The target is the addiction module toxin RelE.

Target sequence: MELESTPVFDKDVKRLDRSERKLLQELLEKIQQQPEAGKPMEHHANVFSKRTEHRRVVYQVKQQEGKILLLLYKNRDEAYEELRKMKL

Starting antibody Fv, numbered sequentially along each chain: VH: QVQLVQSGGEVKKPGASVKVSCKASGYGFSLYIISWVRQAPGQGLEWMGWISSLDGETKYAQKVQGRVSMTIDTHTSTANMELRSLRSDDTAVYYCAKSFGFPGSLLLLSAFPVWGQGTTVTVSS VL: DVVMTQSPLSLPVTLGQPASISCRSSQSLLSSKGLTGLSWFQQRPGQSPRRLIYKASNRSSGVPDRFSGSGSGTDFTLKISRVEAEDVGVYYCMQSLQTPWTFGGGTKVEIK

Computed backbone of the complex, before any changes:
């Protein structure tokens, strides 16, 4: 399955430093290999999260399209709030 | 969606240099490698090298080692490839292609989901 | 360097018939994590390459299901179940397991 980003995800990751980007890369590798091993998000079918120490990638698995859509890279509270606002 | 938009075609004399730019437009994954791939008239695809957005790390194909320089400006999302000491056999269409990830990443096994439109470089005496 | 060998070099096909393209690598393309670093690209006349298949068998988004990839290790196949007029072009395999990343020589598919 291919990873695709969204404008929100790109904004969230734009100013990460090099060590933060490496942590993100490791997380994205795990997501791509086992997309449904992430934590399912309540009230959102096919939406999962996977976290580092302080942040999580929230992503949507679009099985019919063969895509993993990267929605957010935020801390827990921000990710929950932003996801509630999204029309998925 | 991400698009890679390249600079316009160029005609050069042997011994000159050419610089081809590749700008990402639209939204897209921010950890990436830009590869440069060329295609001589009527021939196949040849990988020239890549540059990583993470740290500016480069890897060049041996055939162009010493004549090529690749740079990337992450603030403008623009990659540049300069090829020096041009010869007639450098006549080709030059493509940039984007891979999501960085050196050593398994993400790169999903190579080249996005390609530029190509830039024709003609080297003639 | 990993050498990528495609066959055939030219493949004339009747519309609606299947097509099969072989790609062989001089070394295994299987990574230590069990993922395969082989992609297939289509280049229509006058156009940039377009990725069809990645990791040997995964179809890219927007690619018709008549395209399929198979194989493992060093021996790979791209199949078109029923060739359509828009499938005319040159097809390349490529490995991205190790630098330099290398392409096969291409297979030209044409309608006869």
């Amino acid at each position: 399955m291919e990873l695709e980003s969204t404008p929100v995800f790109d904004k969230d990751v734009k100013r990460l430093d090099r060590s933060e980007r490496k942590l993100l890369q490791e997380l994205l590798e795990k997501i791509q290999q086992q997309p449904e091993a992430g934590k399912p998000m309540e009230h959102h079918a096919n939406v999962f999260s996977k976290r580092t120490e302080h942040r999580r990638v929230v992503y949507q698995v679009k099985q019919q399209e063969g895509k993993i859509l990267l929605l957010l890279y935020k801390n827990r509270d921000e990710a929950y709030e932003e996801l509630r606002k999204m029309k998925l | 969606q991400v698009q890679l938009v390249q600079s316009g075609g160029e005609v050069k004399k042997p011994g000159a240099s050419v610089k081809v730019s590749c700008k990402a437009s639209g939204y897209g994954f921010s950890l990436y490698i830009i590869s440069w791939v060329r295609q001589a008239p009527g021939q196949g695809l040849e990988w020239m090298g890549w540059i990583s957005s993470l740290d500016g790390e480069t890897k060049y194909a041996q055939k162009v080692q010493g004549r090529v320089s690749m740079t990337i400006d992450t603030h403008t999302s623009t990659a540049n490839m300069e090829l020096r000491s041009l010869r007639s056999d450098d006549t080709a269409v030059y493509y940039c292609a984007k891979s999501f990830g960085f050196p050593g990443s398994l993400l790169l096994l999903s190579a080249f989901p996005v390609w530029g439109q190509g830039t024709t470089v003609t080297v003639s005496s | 360097d990993v050498v990528m060998t495609q066959s055939p070099l030219s493949l004339p096909v009747t519309l609606g018939q299947p097509a099969s393209i072989s790609c062989r690598s001089s070394q295994s393309l299987l990574s230590s994590k069990g993922l395969t670093g082989l992609s297939w690209f289509q280049q229509r006349p006058g156009q940039s390459p377009r990725r069809l298949i990645y990791k040997a068998s995964n179809r890219s988004s927007g690619v018709p299901d008549r395209f399929s990839g198979s194989g493992s290790g060093t021996d790979f196949t791209l199949k078109i179940s029923r060739v359509e007029a828009e499938d005319v072009g040159v097809y390349y395999c490529m490995q991205s397991l190790q630098t330099p990343w290398t392409f096969g020589g291409g297979t030209k598919v044409e309608i006869k």

Every effect described here rests on a computed assessment of a predicted interface, so neither the structures nor the outcomes are measurements.

## Heavy-chain Leu106

Predicted binding after mutating heavy-chain leucine 106 to tyrosine is about the same. This CDR-H3 residue lies against target Glu29 and hydrogen bonds to it through the backbone, and tyrosine does both as well. A backbone bond needs no particular side chain, which may explain the tolerance. The starting antibody remains the working design.

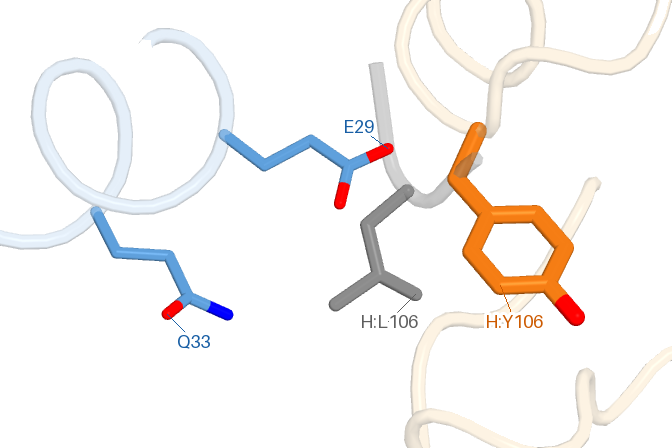
Heavy-chain leucine 106 to tyrosine near target Glu29 and Gln33, with the old side chain gray, the new one orange and target residues blue. In every panel, a dashed line is a polar contact in that particular model; the text counts only contacts that most of the models share.

## Heavy-chain Phe29 and Phe100

Swapped into the working design, heavy-chain phenylalanine 29 to tyrosine and phenylalanine 100 to asparagine greatly impair predicted binding. In CDR-H1, the tyrosine keeps the backbone hydrogen bond to target Ser5 but gives up the contact with target Phe9. In CDR-H3, the asparagine trades a glancing contact with target Leu3 for a hydrogen bond to its backbone. Both mutations add polarity beside hydrophobic target residues, a plausible cost, though either could be responsible. Both are dropped.

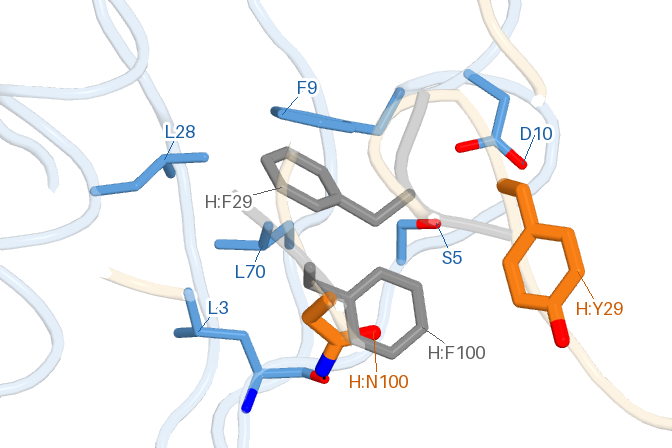
Heavy-chain phenylalanine 29 to tyrosine and phenylalanine 100 to asparagine, with target Leu3, Ser5, Phe9, Asp10, Leu28 and Leu70.

## Heavy-chain Ser30

In predicted binding, the heavy-chain serine 30 to alanine variant is improved. The serine only grazes target Asp10 and Val13, whereas the alanine sits against Asp10 and hydrogen bonds to it through the backbone. Salt bridges also appear from heavy-chain Asp55 to target Arg21 and from heavy-chain Lys98 to target Glu4, which heavy-chain Phe100 now contacts too. I suspect the gain reflects a resettling of CDR-H1 and its neighbors more than the methyl group itself. Ala30 enters the working design.

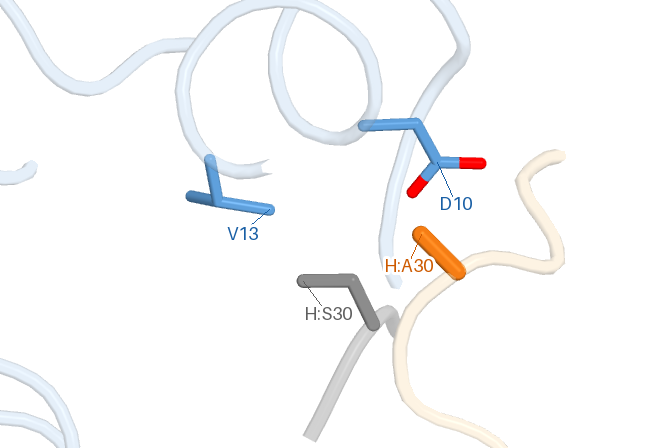
Heavy-chain serine 30 to alanine beside target Asp10 and Val13.

## Heavy-chain Phe29 and Ser110

Against the working design, heavy-chain phenylalanine 29 to tyrosine with serine 110 to threonine likely loses on binding. Phe29 now makes a backbone hydrogen bond to target Asp10, while the tyrosine has no consistent contact. Thr110, like the serine, only brushes target Gln32. Heavy-chain Gly28 switches its bond from target Ser5 to Asp10, and the heavy-chain Ala30 bond and Lys98 salt bridge disappear. This looks like CDR-H1 slipping, although the threonine cannot be cleared. Neither mutation is kept.

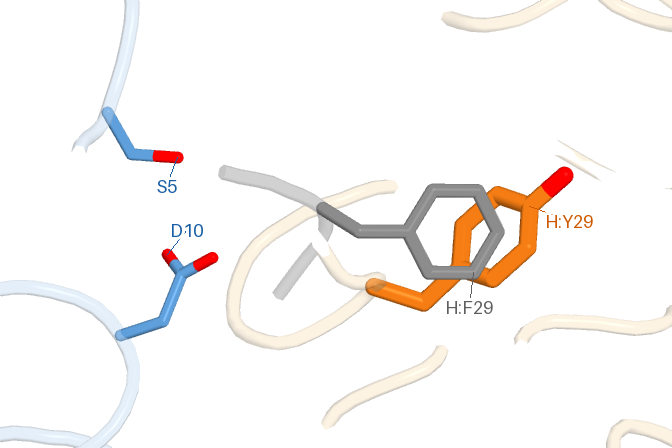
Heavy-chain phenylalanine 29 to tyrosine with target Ser5 and Asp10.

## Heavy-chain Leu54 and light-chain Leu35

Binding after mutating heavy-chain leucine 54 to glutamine and light-chain leucine 35 to phenylalanine is predicted to be weaker. The CDR-H2 glutamine rests against target Arg21 as the leucine does, and the CDR-L1 phenylalanine makes fuller contact with target Gln33. Farther away, however, heavy-chain Gly28 loses its backbone pairing with target Ser5, and heavy-chain Lys98 and Phe100 release target Glu4. A richer local contact apparently cannot offset those losses along the target strand, and the pair is set aside.

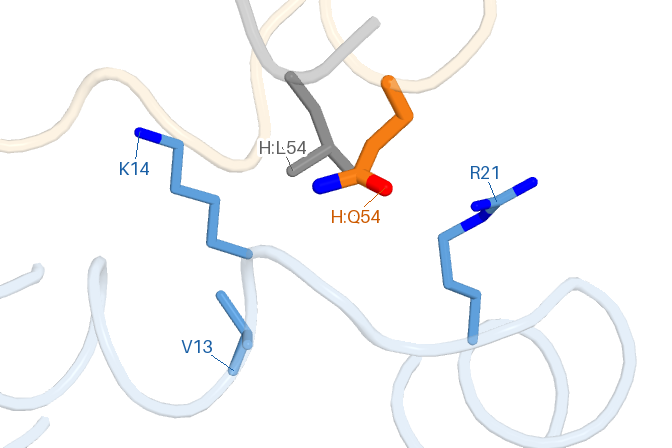
Heavy-chain leucine 54 to glutamine among target Val13, Lys14 and Arg21.

## Heavy-chain Phe29 and light-chain Tyr54

Introduced together, heavy-chain phenylalanine 29 to alanine and light-chain tyrosine 54 to leucine severely impair modelled binding. Ala29 retains the backbone bond to target Asp10, but the heavy-chain Gly28 and Ala30 bonds and the Lys98 salt bridge are lost. The framework tyrosine hydrogen bonds to the backbone of target Met1; leucine, lacking a hydroxyl, merely skims target Glu2. The Phe29 ring may brace its loop, though the lost light-chain bond could matter as much. Both aromatics stay.

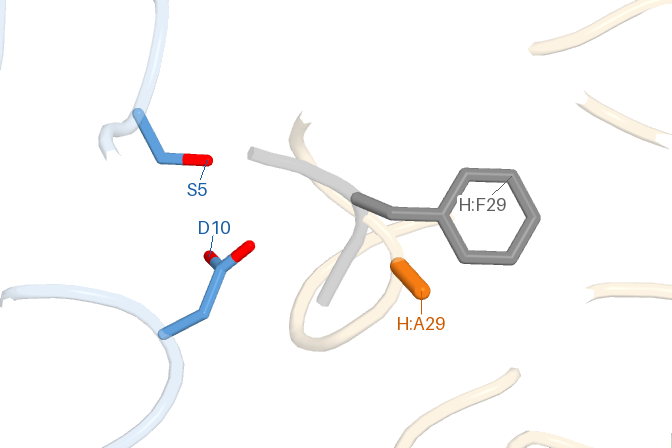
Heavy-chain phenylalanine 29 to alanine with target Ser5 and Asp10.

## Heavy-chain Ala30

As far as predicted binding goes, the heavy-chain alanine 30 to asparagine variant is impaired. Asparagine still touches target Asp10, but neither it nor heavy-chain Phe29 makes the backbone hydrogen bond to that residue. Heavy-chain Phe100 also leaves target Ser5, and heavy-chain Phe102 leaves target Arg21. The larger side chain probably keeps the loop from sitting properly against the helix, so alanine is retained.

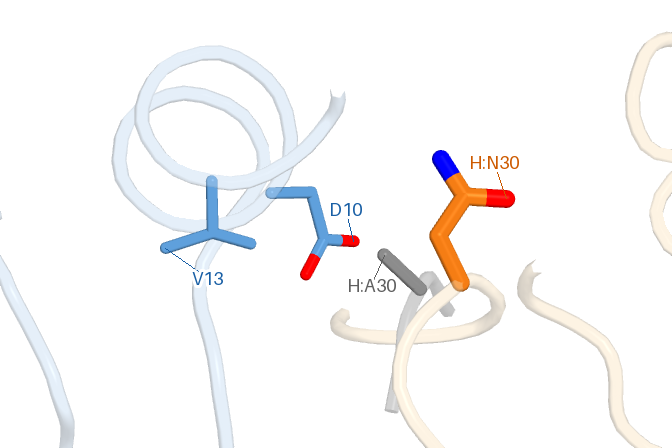
Heavy-chain alanine 30 to asparagine beside target Asp10 and Val13.

## Heavy-chain Ser53

Compared with the working design, heavy-chain serine 53 to alanine likely ties on binding. Neither side chain at this CDR-H2 position makes a lasting contact with the target, so removing the hydroxyl has no direct interaction to disturb. The working design is unchanged.

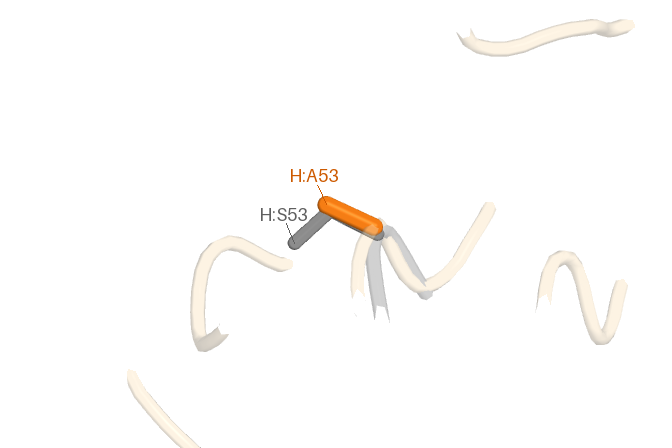
Heavy-chain serine 53 to alanine, with no target residue near enough to draw.

## Heavy-chain Tyr32 and light-chain Trp101

Predicted binding is stronger after mutating heavy-chain tyrosine 32 to asparagine and light-chain tryptophan 101 to tyrosine. Position 32 actually gives up a hydrogen bond to target Glu4, and position 101, in CDR-L3, stays clear of the target throughout. The gains are elsewhere: heavy-chain Tyr27 settles against Glu4 and bonds to target Glu65, while heavy-chain Ser110 bonds to target Glu2. Smaller side chains may let the loops rearrange, but I cannot credit either mutation alone. Both are carried forward.

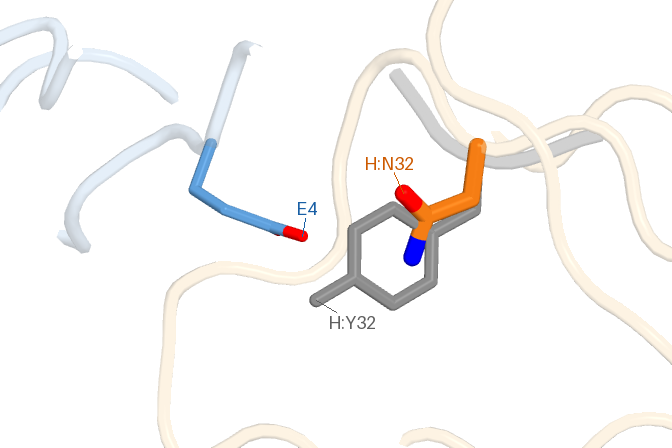
Heavy-chain tyrosine 32 to asparagine with target Glu4.

## Heavy-chain Asp55 and light-chain Ser61

Placed in the working design, heavy-chain aspartate 55 to alanine and light-chain serine 61 to asparagine do not appreciably alter predicted binding. Asp55 by now only brushes target Arg21, as does the alanine, so its charge seems to contribute little. Asn61 reaches farther than serine, contacting target Glu65 and Gly66 and bonding to the Glu65 backbone. Heavy-chain Tyr27 meanwhile loses its own bond to Glu65, perhaps making this an even trade. Neither mutation is adopted.

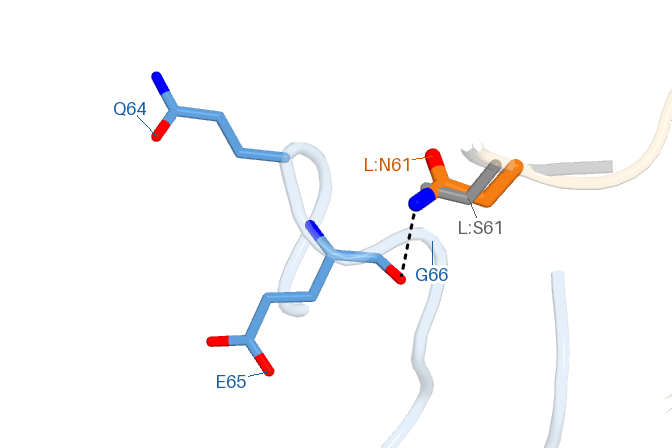
Light-chain serine 61 to asparagine next to target Gln64, Glu65 and Gly66.

## Heavy-chain Phe100 and Leu107

The variant with heavy-chain phenylalanine 100 to isoleucine and leucine 107 to valine is greatly impaired in predicted binding. Phe100 covers target Leu3, Glu4, Ser5 and Leu70, whereas isoleucine scarcely reaches Leu3. Leu107 lies along target Leu28, Glu29 and Gln32, and valine loses that helix altogether. Heavy-chain Leu109 moves into part of the space, but heavy-chain Val2 and Tyr27 come off Glu4. Both replacements remain hydrophobic, so reach and shape are the likely problem. The pair is discarded.

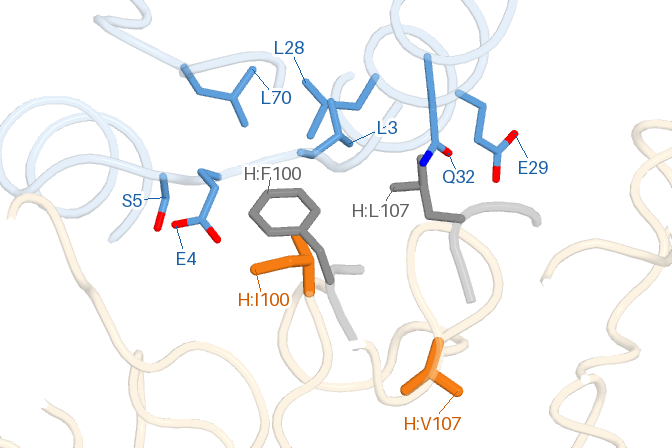
Heavy-chain phenylalanine 100 to isoleucine and leucine 107 to valine, with target Leu3, Glu4, Ser5, Leu28, Glu29, Gln32 and Leu70.

## Heavy-chain Leu107

Against the working design, heavy-chain leucine 107 to phenylalanine likely loses on binding by a wide margin. The ring keeps the leucine's contacts and adds target Leu3 and Gln25, so the local picture does not explain the result. Elsewhere, heavy-chain Val2 leaves target Glu4, and heavy-chain Tyr27 swaps target Glu65 and Lys67 for Lys62. The extra bulk may shift how the whole antibody sits. Leucine stays.

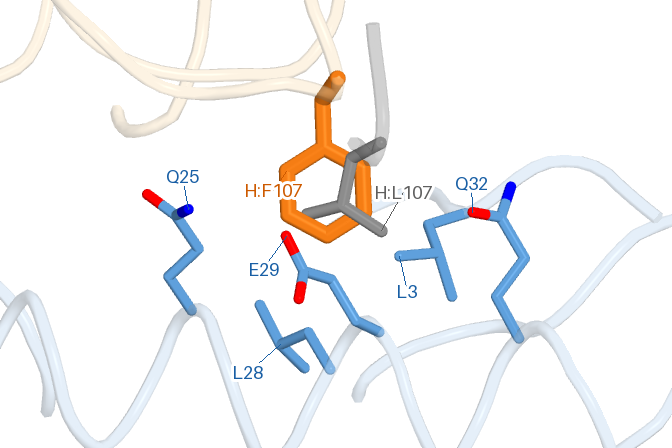
Heavy-chain leucine 107 to phenylalanine among target Leu3, Gln25, Leu28, Glu29 and Gln32.

## Heavy-chain Ala30 revisited

Binding after returning heavy-chain alanine 30 to serine is predicted to be about the same. Serine now holds both the contact and the backbone bond with target Asp10, though not the alanine's bond to target Ser5. Alanine's earlier advantage thus seems to depend on the surrounding sequence. With the asparagine result, this suggests that small size is the main requirement. The working design keeps alanine.

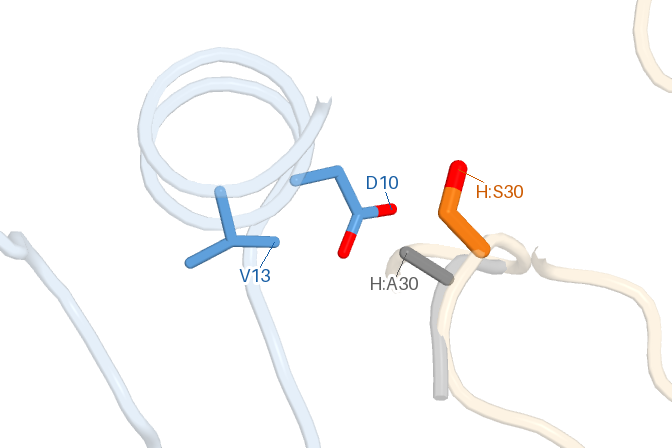
Heavy-chain alanine 30 to serine beside target Asp10 and Val13.

## Heavy-chain Ser53 revisited

Swapped into the current working design, heavy-chain serine 53 to alanine boosts predicted binding. The residue still makes no consistent target contact, but heavy-chain Leu31 and Leu54 now close onto target Val13, while heavy-chain Tyr27 releases target Glu65 and Lys67. The effect is presumably indirect, through the placement of the leucines. The same mutation was neutral before heavy-chain Asn32 and light-chain Tyr101 arrived, so context appears to matter. Ala53 is carried forward.

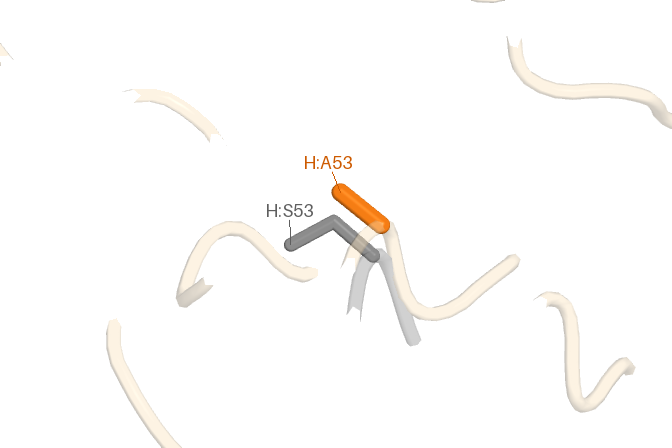
Heavy-chain serine 53 to alanine, again with no target residue close enough to show.

## Heavy-chain Ser110

In predicted binding, the heavy-chain serine 110 to leucine variant is essentially unchanged. The serine's hydrogen bond to target Glu2 gives way to a contact between leucine and target Gln32, and heavy-chain Ser105 gains a bond to target Glu29. These exchanges seem to balance, and serine remains.

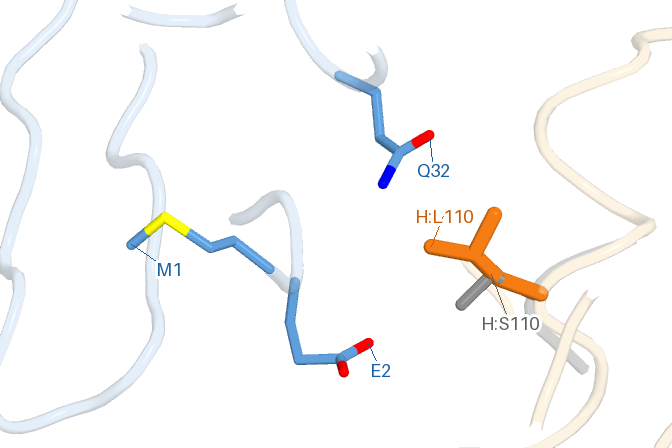
Heavy-chain serine 110 to leucine with target Met1, Glu2 and Gln32.

## Heavy-chain Leu107 and light-chain Lys55

Against the working design, heavy-chain leucine 107 to asparagine with light-chain lysine 55 to asparagine likely ties on binding. Asn107 gives up target Leu3 and Leu28 but stays against Glu29 and hydrogen bonds to Gln32, a bond the shortened CDR-L2 residue no longer supplies. Heavy-chain Leu106 loses target Glu29, while heavy-chain Leu109 gains it and heavy-chain Phe102 bonds to target Gln25. Asparagine branches at the same carbon as leucine, so shape may count for more here than hydrophobicity. The pair is not kept.

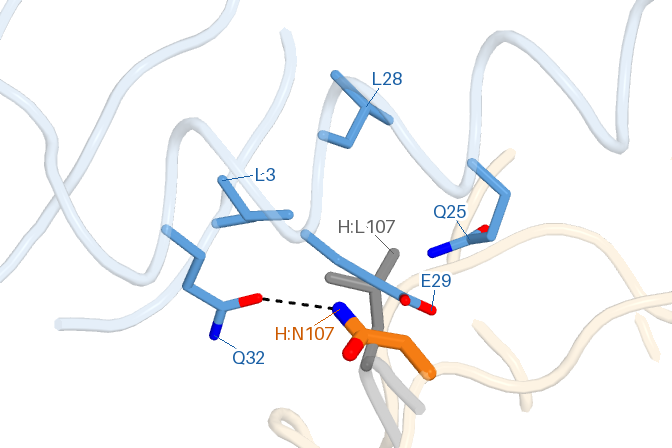
Heavy-chain leucine 107 to asparagine among target Leu3, Gln25, Leu28, Glu29 and Gln32.

## What the target wants

The best design carries heavy-chain Ala30, Asn32 and Ala53 and light-chain Tyr101. Its interface is confidently modelled, and it is predicted to bind far better than the starting antibody.

Final sequence: VH: QVQLVQSGGEVKKPGASVKVSCKASGYGFALNIISWVRQAPGQGLEWMGWISALDGETKYAQKVQGRVSMTIDTHTSTANMELRSLRSDDTAVYYCAKSFGFPGSLLLLSAFPVWGQGTTVTVSS VL: DVVMTQSPLSLPVTLGQPASISCRSSQSLLSSKGLTGLSWFQQRPGQSPRRLIYKASNRSSGVPDRFSGSGSGTDFTLKISRVEAEDVGVYYCMQSLQTPYTFGGGTKVEIK

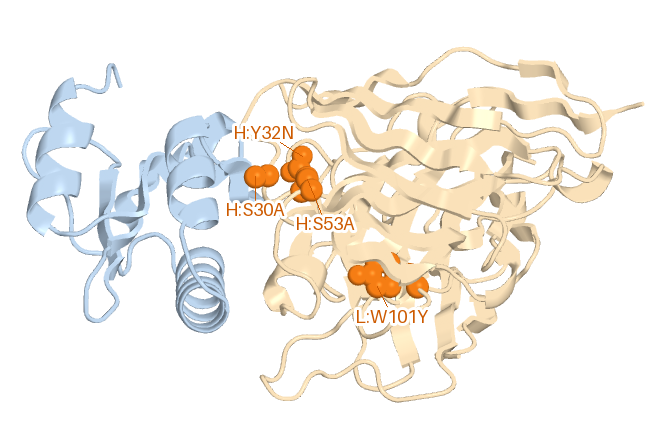
The final complex, with the target pale blue, the antibody pale orange and the side chains that differ from the start as orange spheres.

The predictions favor a close hold on the target's N-terminal strand and the following helix. Heavy-chain Gly28 pairs with the target Ser5 backbone, and heavy-chain Phe29 and a small residue at 30 present their backbone to target Asp10. The acidic target Glu4 and Glu2 take positive partners, heavy-chain Lys98 and light-chain Arg51, while light-chain Tyr54 bonds to target Met1.

They also favor hydrophobic cover: heavy-chain Phe100 over target Leu3 and Leu70, and heavy-chain Leu31 and Leu54 on target Val13. Along the helix from target Arg21 to Gln32, heavy-chain Phe102 is joined by a leucine-sized residue at 107, with light-chain Lys55 bonding to Gln32. Heavy-chain 106 and 110 look more permissive.

Avoid asparagine at heavy-chain 30 and phenylalanine at 107. Be wary of replacing heavy-chain Phe29, heavy-chain Phe100 or light-chain Tyr54, since every variant doing so has weaker predicted binding, although each carries a second mutation. Extra contacts alone are a poor guide, and positions just behind the interface are worth retesting as their surroundings change.